A binder for this site on the DUF2383 domain-containing protein from Bacillaceae faces a mixed chemical problem: neighbouring helices expose greasy and aromatic side chains right beside lysines and carboxylates, which are costly to bury without partners. All structures and outcomes here are model predictions, not experimental results.

The target is: MEVSDVVKTLNAFLKGQYMGIHAYEHHIQKLNDPNTKKEFQRIQQDHKYHALKVAERIQNLGGTPVDDEGIIGSIQGYISHFKIPDTTVEIIESALKGEDYYGIHISEEIVKGDLDLESRQLIEEILDKDREHVNFLKSLVH

The starting design, a 65-residue helical minibinder, is: MSLSEEERKERKIRSTARKLAIRLAKRMGKDPDDPANARELYDFYVFFVHFLKGDSDDMIDFFAR

This is the structural model for those sequences.
């Protein structure tokens, strides 16, 4: 297992976290319900914290973590496709699909084979928290 | 970057995105050839097109392996 491959895998994961952070920003800007807005802000803060931990791991491996500016083109293009619904329930359902499909399943595919033990442990802790977010979002619309 | 290089890069991104979308569908237990999954497979493809934008050729090749 090459260290450069681990860094590439972690940077791919990190890029996905930044795309998620920006998706939550759009949800938060559209939400009118203050309680739901607070919960989405908390989830977004978790993703920001996770992005910082992954960036730190990349640095400790001798790599250079991607930053938010490095993905601006990706975010702008994807946001034009990703349309935010009008109602609180529809926004929650959109976030749930985003977390489950694009947060968890895509991340699992990205990281399936190229992580050392310490990096694997970090990613699994992050994914466990993301699964808690999915369960929480389900409880809001069940 | 020249127009020809932009076209090459766009084709590389789209080819890789299609491959990744199929891999994701299979990971989720969804048959990529089933017409019932066509919209979802297209949404995966669009995500990966944008996900790969801005990446170097080396990074895109890494995903395609």

Each candidate is built on the baseline, the best design so far. Swapped residues always belong to the binder, and the partners they touch to the target.

We begin with R27->K in helix 1 and R65->I at the tail, where the arginines form salt bridges to target E108 and E109, and to D114, respectively. Predicted affinity is lower. Lysine keeps its bridges, but isoleucine finds no partner and binder D58 loses target K8, so lost charge pairing may be responsible.

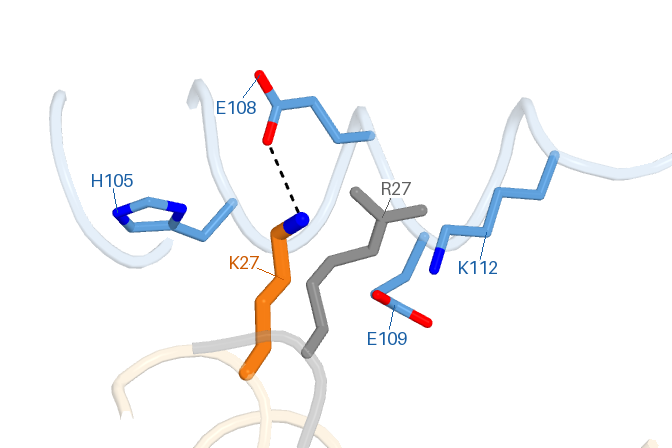
R27->K beside target E108 and E109, with the old side chain gray, the new orange and target residues blue. Only one of the repeated predictions is pictured each time, with dashes for its possible hydrogen bonds; the text follows the consensus of the predictions, so the two can differ.

In helix 2, E40->L replaces a hydrogen bond donor's partner at target Y101, and F51->L a ring against A12, K15, M19 and I110. Predicted affinity hardly moves. L40 still touches Y101 and L51 reaches K15 and M19, suggesting that neither hydrogen bond nor ring is essential.

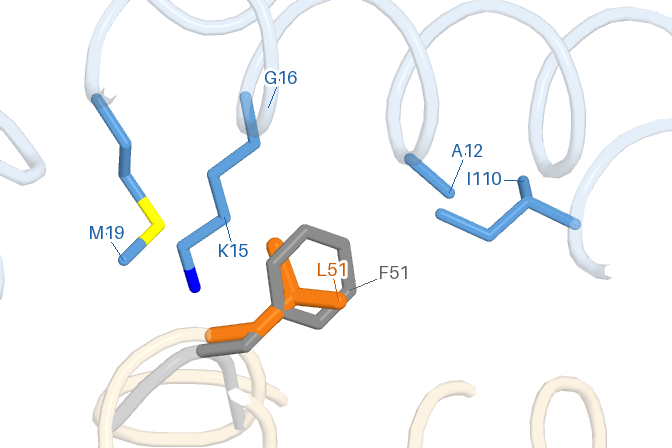
F51->L among target A12, K15, M19 and I110.

H50->Y and F51->W enlarge adjacent rings, the first lying on target G77 and Y78, the second in the patch around M19. The model finds binding about as likely. Tyrosine adds H81 and tryptophan trades A12 for G16, so the extra bulk seems to fit without earning anything.

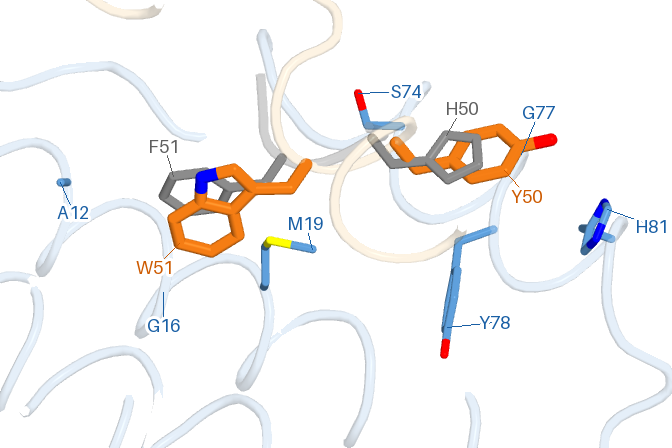
H50->Y and F51->W near target G16, M19, Y78 and H81.

L24->V shortens a helix 1 side chain resting on target H105 and I106, while D55->F removes a loop salt bridge to K15. This candidate is far more likely to bind, by the model, and becomes the baseline. Valine adds E109, phenylalanine covers A12 and K15, and binder F44 and V46 gain target I106 and Y78. Closer seating of the helices is plausible, though the credit cannot be divided.

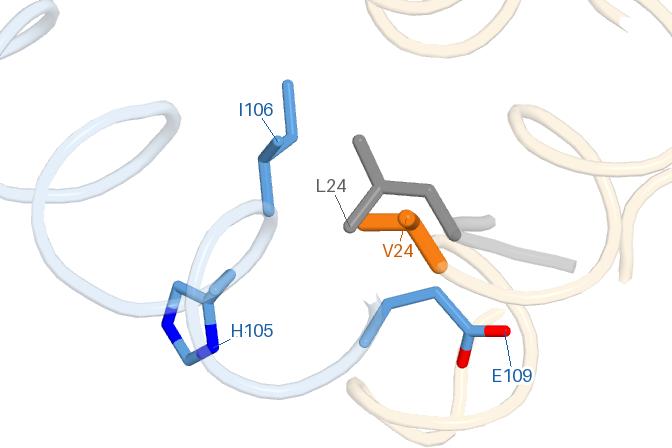
L24->V against target H105, I106 and E109.

V24->L restores leucine at the contact with target H105, I106 and E109, and H50->A takes the ring off G77 and Y78. Predicted affinity is much lower. Leucine loses E109, alanine loses G77, and binder F44 leaves target I106, perhaps undoing the closer fit.

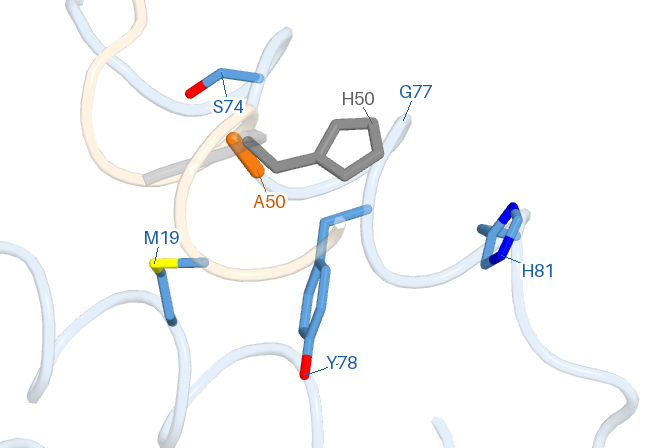
H50->A opposite target S74, G77 and Y78.

Next, E40->Y alters the partner of target Y101, and F47->D the helix 2 ring nestled among M19, Y78, Y102 and I106. Binding becomes far less likely in the model. Y40 has no stable contact, and D47 gives up M19 and Y78. Placing a carboxylate in that nonpolar hollow probably carries a heavy desolvation cost.

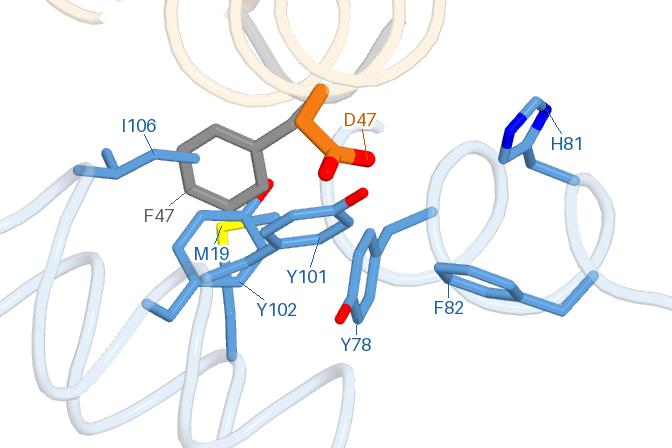
F47->D among target M19, Y78, Y102 and I106.

M28->Y changes a helix 1 methionine lying across target Y101 and H105, alongside H50->Q over G77 and Y78. The result is a much lower predicted affinity. Tyrosine holds only H105, whereas glutamine keeps histidine's partners. Losing Y101 may matter, but the contacts hardly explain so large a fall.

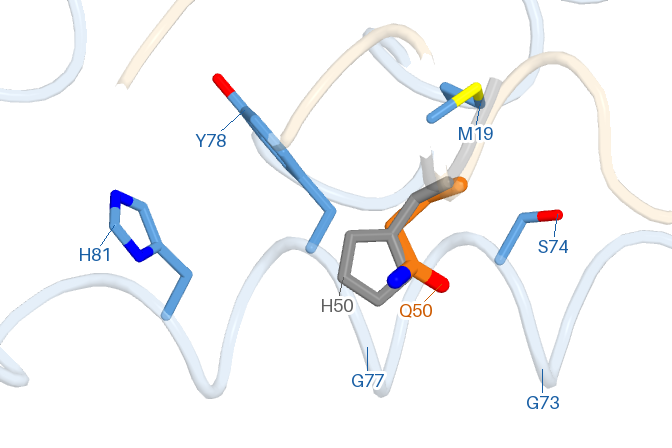
H50->Q beside target S74, G77 and Y78.

H50->F puts a different ring over target G77 and Y78, and F62->N replaces the helix 3 ring against D5 and K8. By the model, this candidate is less likely to bind. F50 keeps the same neighbours, but N62 disengages and binder D58 loses its bridge to K8, which suggests a loosened helix 3.

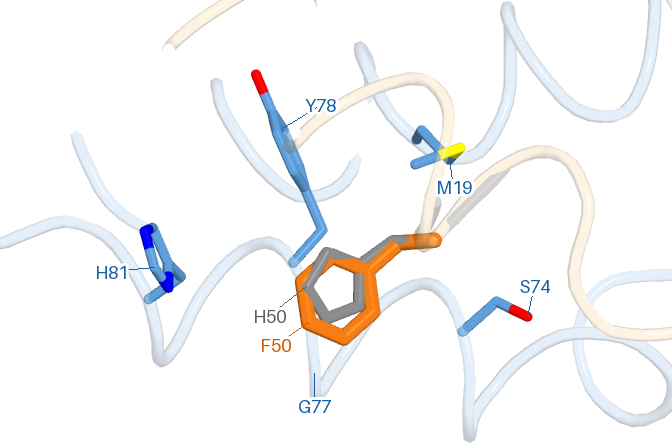
H50->F by target G77 and Y78.

F47->Y adds a hydroxyl among target M19, Y78, Y102 and I106, while F62->R changes the contact with D5 and K8. Predicted affinity comes out lower. Tyrosine retains its partners, and arginine turns to hydrogen-bond with T9 and pair with D114. These polar links apparently fail to repay the lost packing.

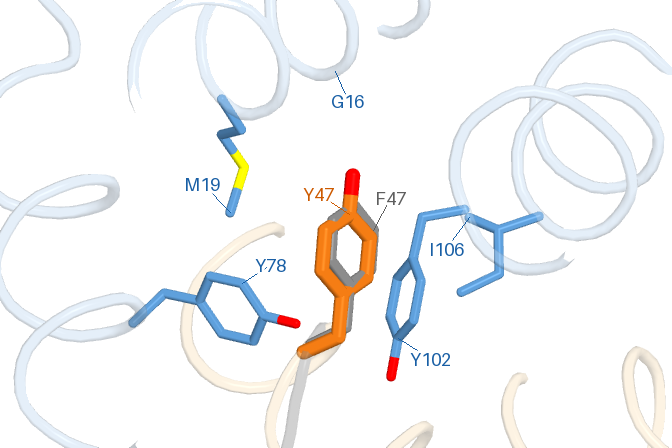
F47->Y surrounded by target M19, Y78, Y102 and I106.

F55->V trims the loop ring on target A12 and K15, and F63->I the helix 3 ring on A12. Predicted affinity is essentially unchanged. Valine only grazes K15, while isoleucine keeps A12. The earlier gain may therefore owe more to V24, or to removing aspartate, than to the ring of F55.

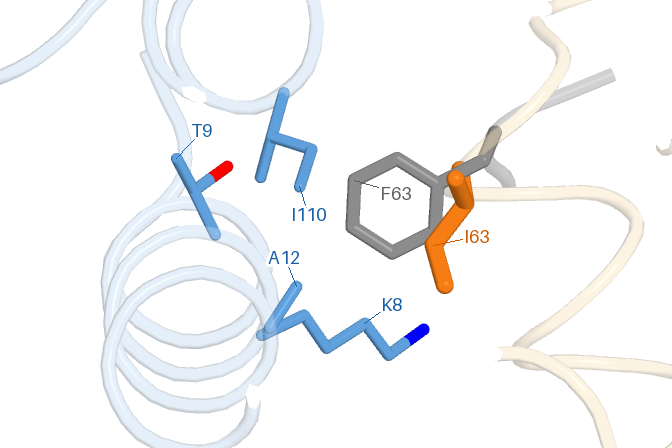
F63->I near target K8, A12 and I110.

H50->A again removes the ring from target G77 and Y78, now with F62->L against D5 and K8. The model rates binding less likely. Leucine keeps its partners, but alanine loses G77, and binder K53 and D58 lose their links to target S74 and K8. The fall is milder than when H50->A accompanies V24->L, hinting that valine matters.

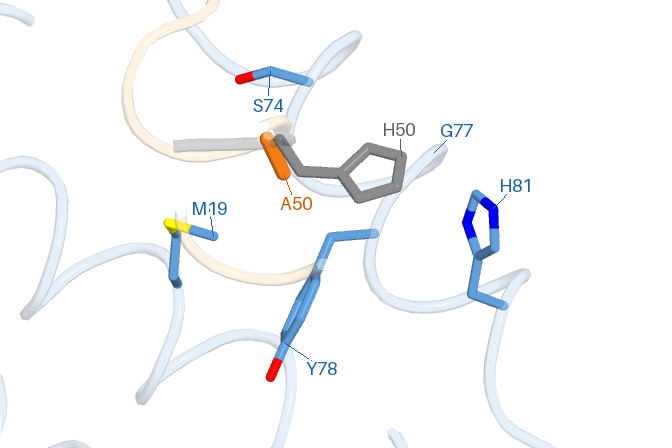
H50->A facing target S74, G77 and Y78.

E40->R reverses the charge beside target Y101, and F51->V shrinks the residue on A12, K15, M19 and I110. Modelled affinity stays about level. Arginine also hydrogen-bonds to Y101, and valine keeps M19 and the backbone bond to K15, so both positions look permissive.

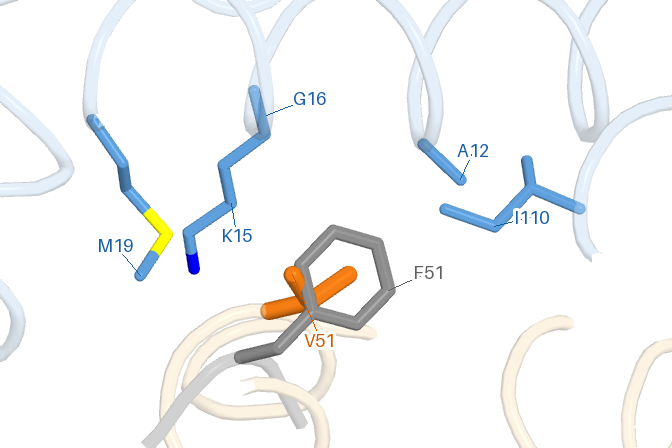
F51->V near target K15, M19 and I110.

F47->Y and F51->L now come together, at the ring among target Y78, Y102 and I106 and the ring by A12, K15 and I110, both of which touch M19. Predicted affinity is higher, and this becomes the baseline. Y47 keeps its partners, L51 holds K15 and I110, and the binder's H50 side chain now hydrogen-bonds to the backbone of target S74. Neither swap brought a gain in its earlier pairing, so they may jointly resettle helix 2, or their earlier companions may have masked a benefit.

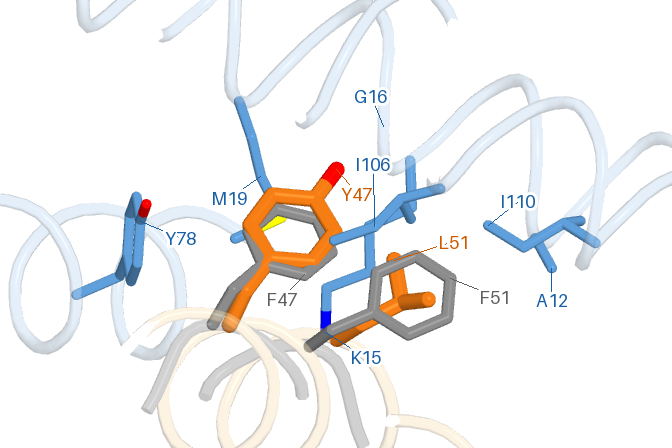
F47->Y and F51->L with target K15, M19, Y78, I106 and I110.

M28->F replaces the methionine on target Y101 and H105, and D43->A removes a helix 2 salt bridge that this baseline makes to K97. The model makes this candidate far less likely to bind. Phenylalanine keeps methionine's partners, but alanine merely brushes Y102 and binder V24 loses target H105. The missing bridge and a stiffer residue at 28 could both contribute.

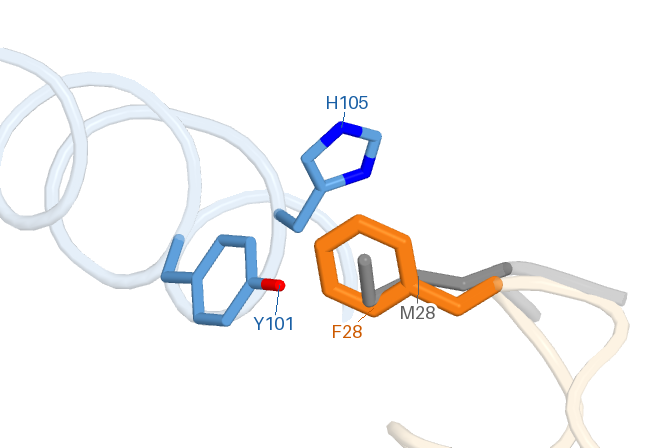
M28->F against target Y101 and H105.

R27->K alters the arginine that touches target E108 and pairs with E109, while D43->V replaces the partner of K97. Predicted affinity falls steeply. Lysine keeps the E109 bridge but leaves E108, and valine settles against F82 and Y102. Grease seems a poor substitute for the K97 pairing, although the lysine may share the blame.

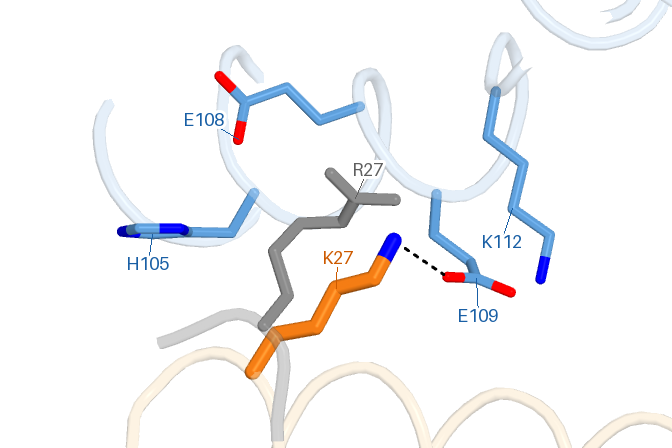
R27->K alongside target E108 and E109.

H50->R replaces the histidine that bonds to target S74 and covers G77 and Y78, and D58->A removes helix 3's bridge to K8. Binding is much less likely, by the model. Arginine reaches M19 and Y78 but abandons S74 and G77, and alanine scarcely meets K8. Either lost polar anchor could account for it.

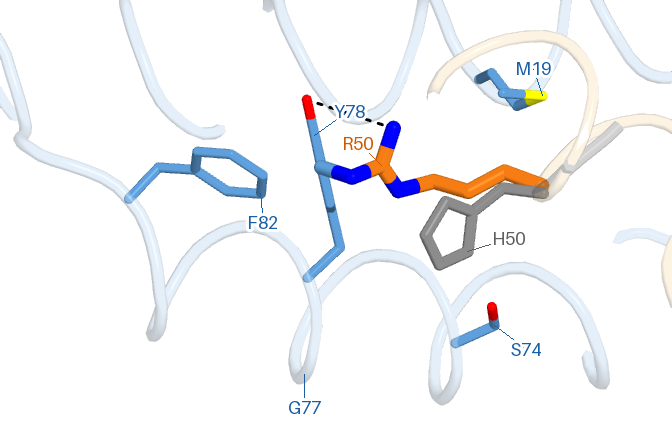
H50->R near target M19, S74, G77 and Y78.

R23->Q and R27->Y neutralise helix 1 arginines, the first lying against target E109 near K112, the second touching E108 and bridging to E109. Predicted affinity is far lower. The model cannot place this binder reliably, so no new contacts can be read, but positive charge facing those glutamates may help to orient it.

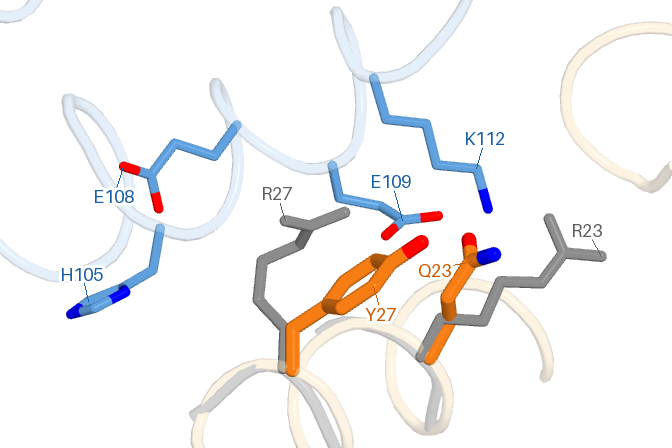
R23->Q and R27->Y, laid onto the baseline's pose, near target E108, E109 and K112.

The best design carries L24->V, F47->Y, F51->L and D55->F, and its predicted affinity is far higher than the start's. Its sequence is: MSLSEEERKERKIRSTARKLAIRVAKRMGKDPDDPANARELYDFYVYFVHLLKGFSDDMIDFFAR

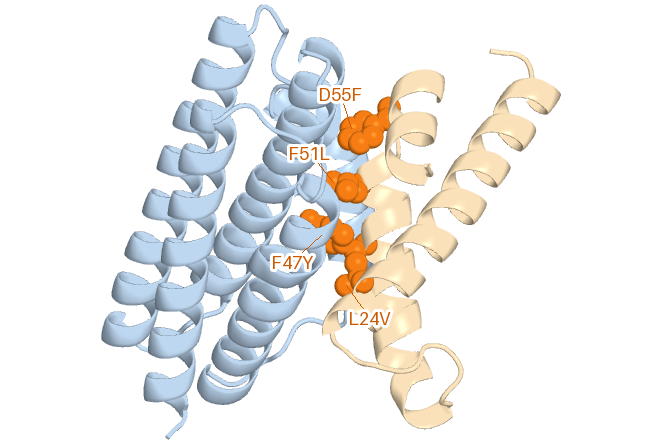
The whole final complex, with the target pale blue, the binder pale orange and side chains that differ from the start as orange spheres.

The predictions favor a nonpolar centre held by polar anchors, though paired swaps make each assignment an inference. On the binder, that means an aromatic at 47 among target M19, Y78, Y102 and I106, with compact valine at 24 and flexible methionine at 28 beside target H105. Histidine at 50 suits target S74, G77 and Y78, although tyrosine appears tolerated, and phenylalanine at 62 suits D5 and K8. Around the rim, the model prefers binder R23 and R27 facing target E109, D43 facing K97, and D58 facing K8.

Binder positions 40, 55 and 63 look more forgiving, and 51 accepts several hydrophobic sizes, with leucine favored alongside Y47. The changes to avoid, by these predictions, are a carboxylate at 47, rings at 28, alanine at 50, loss of the ring at 62, and uncharged residues in place of the rim's salt bridges to target E109, K97 and K8.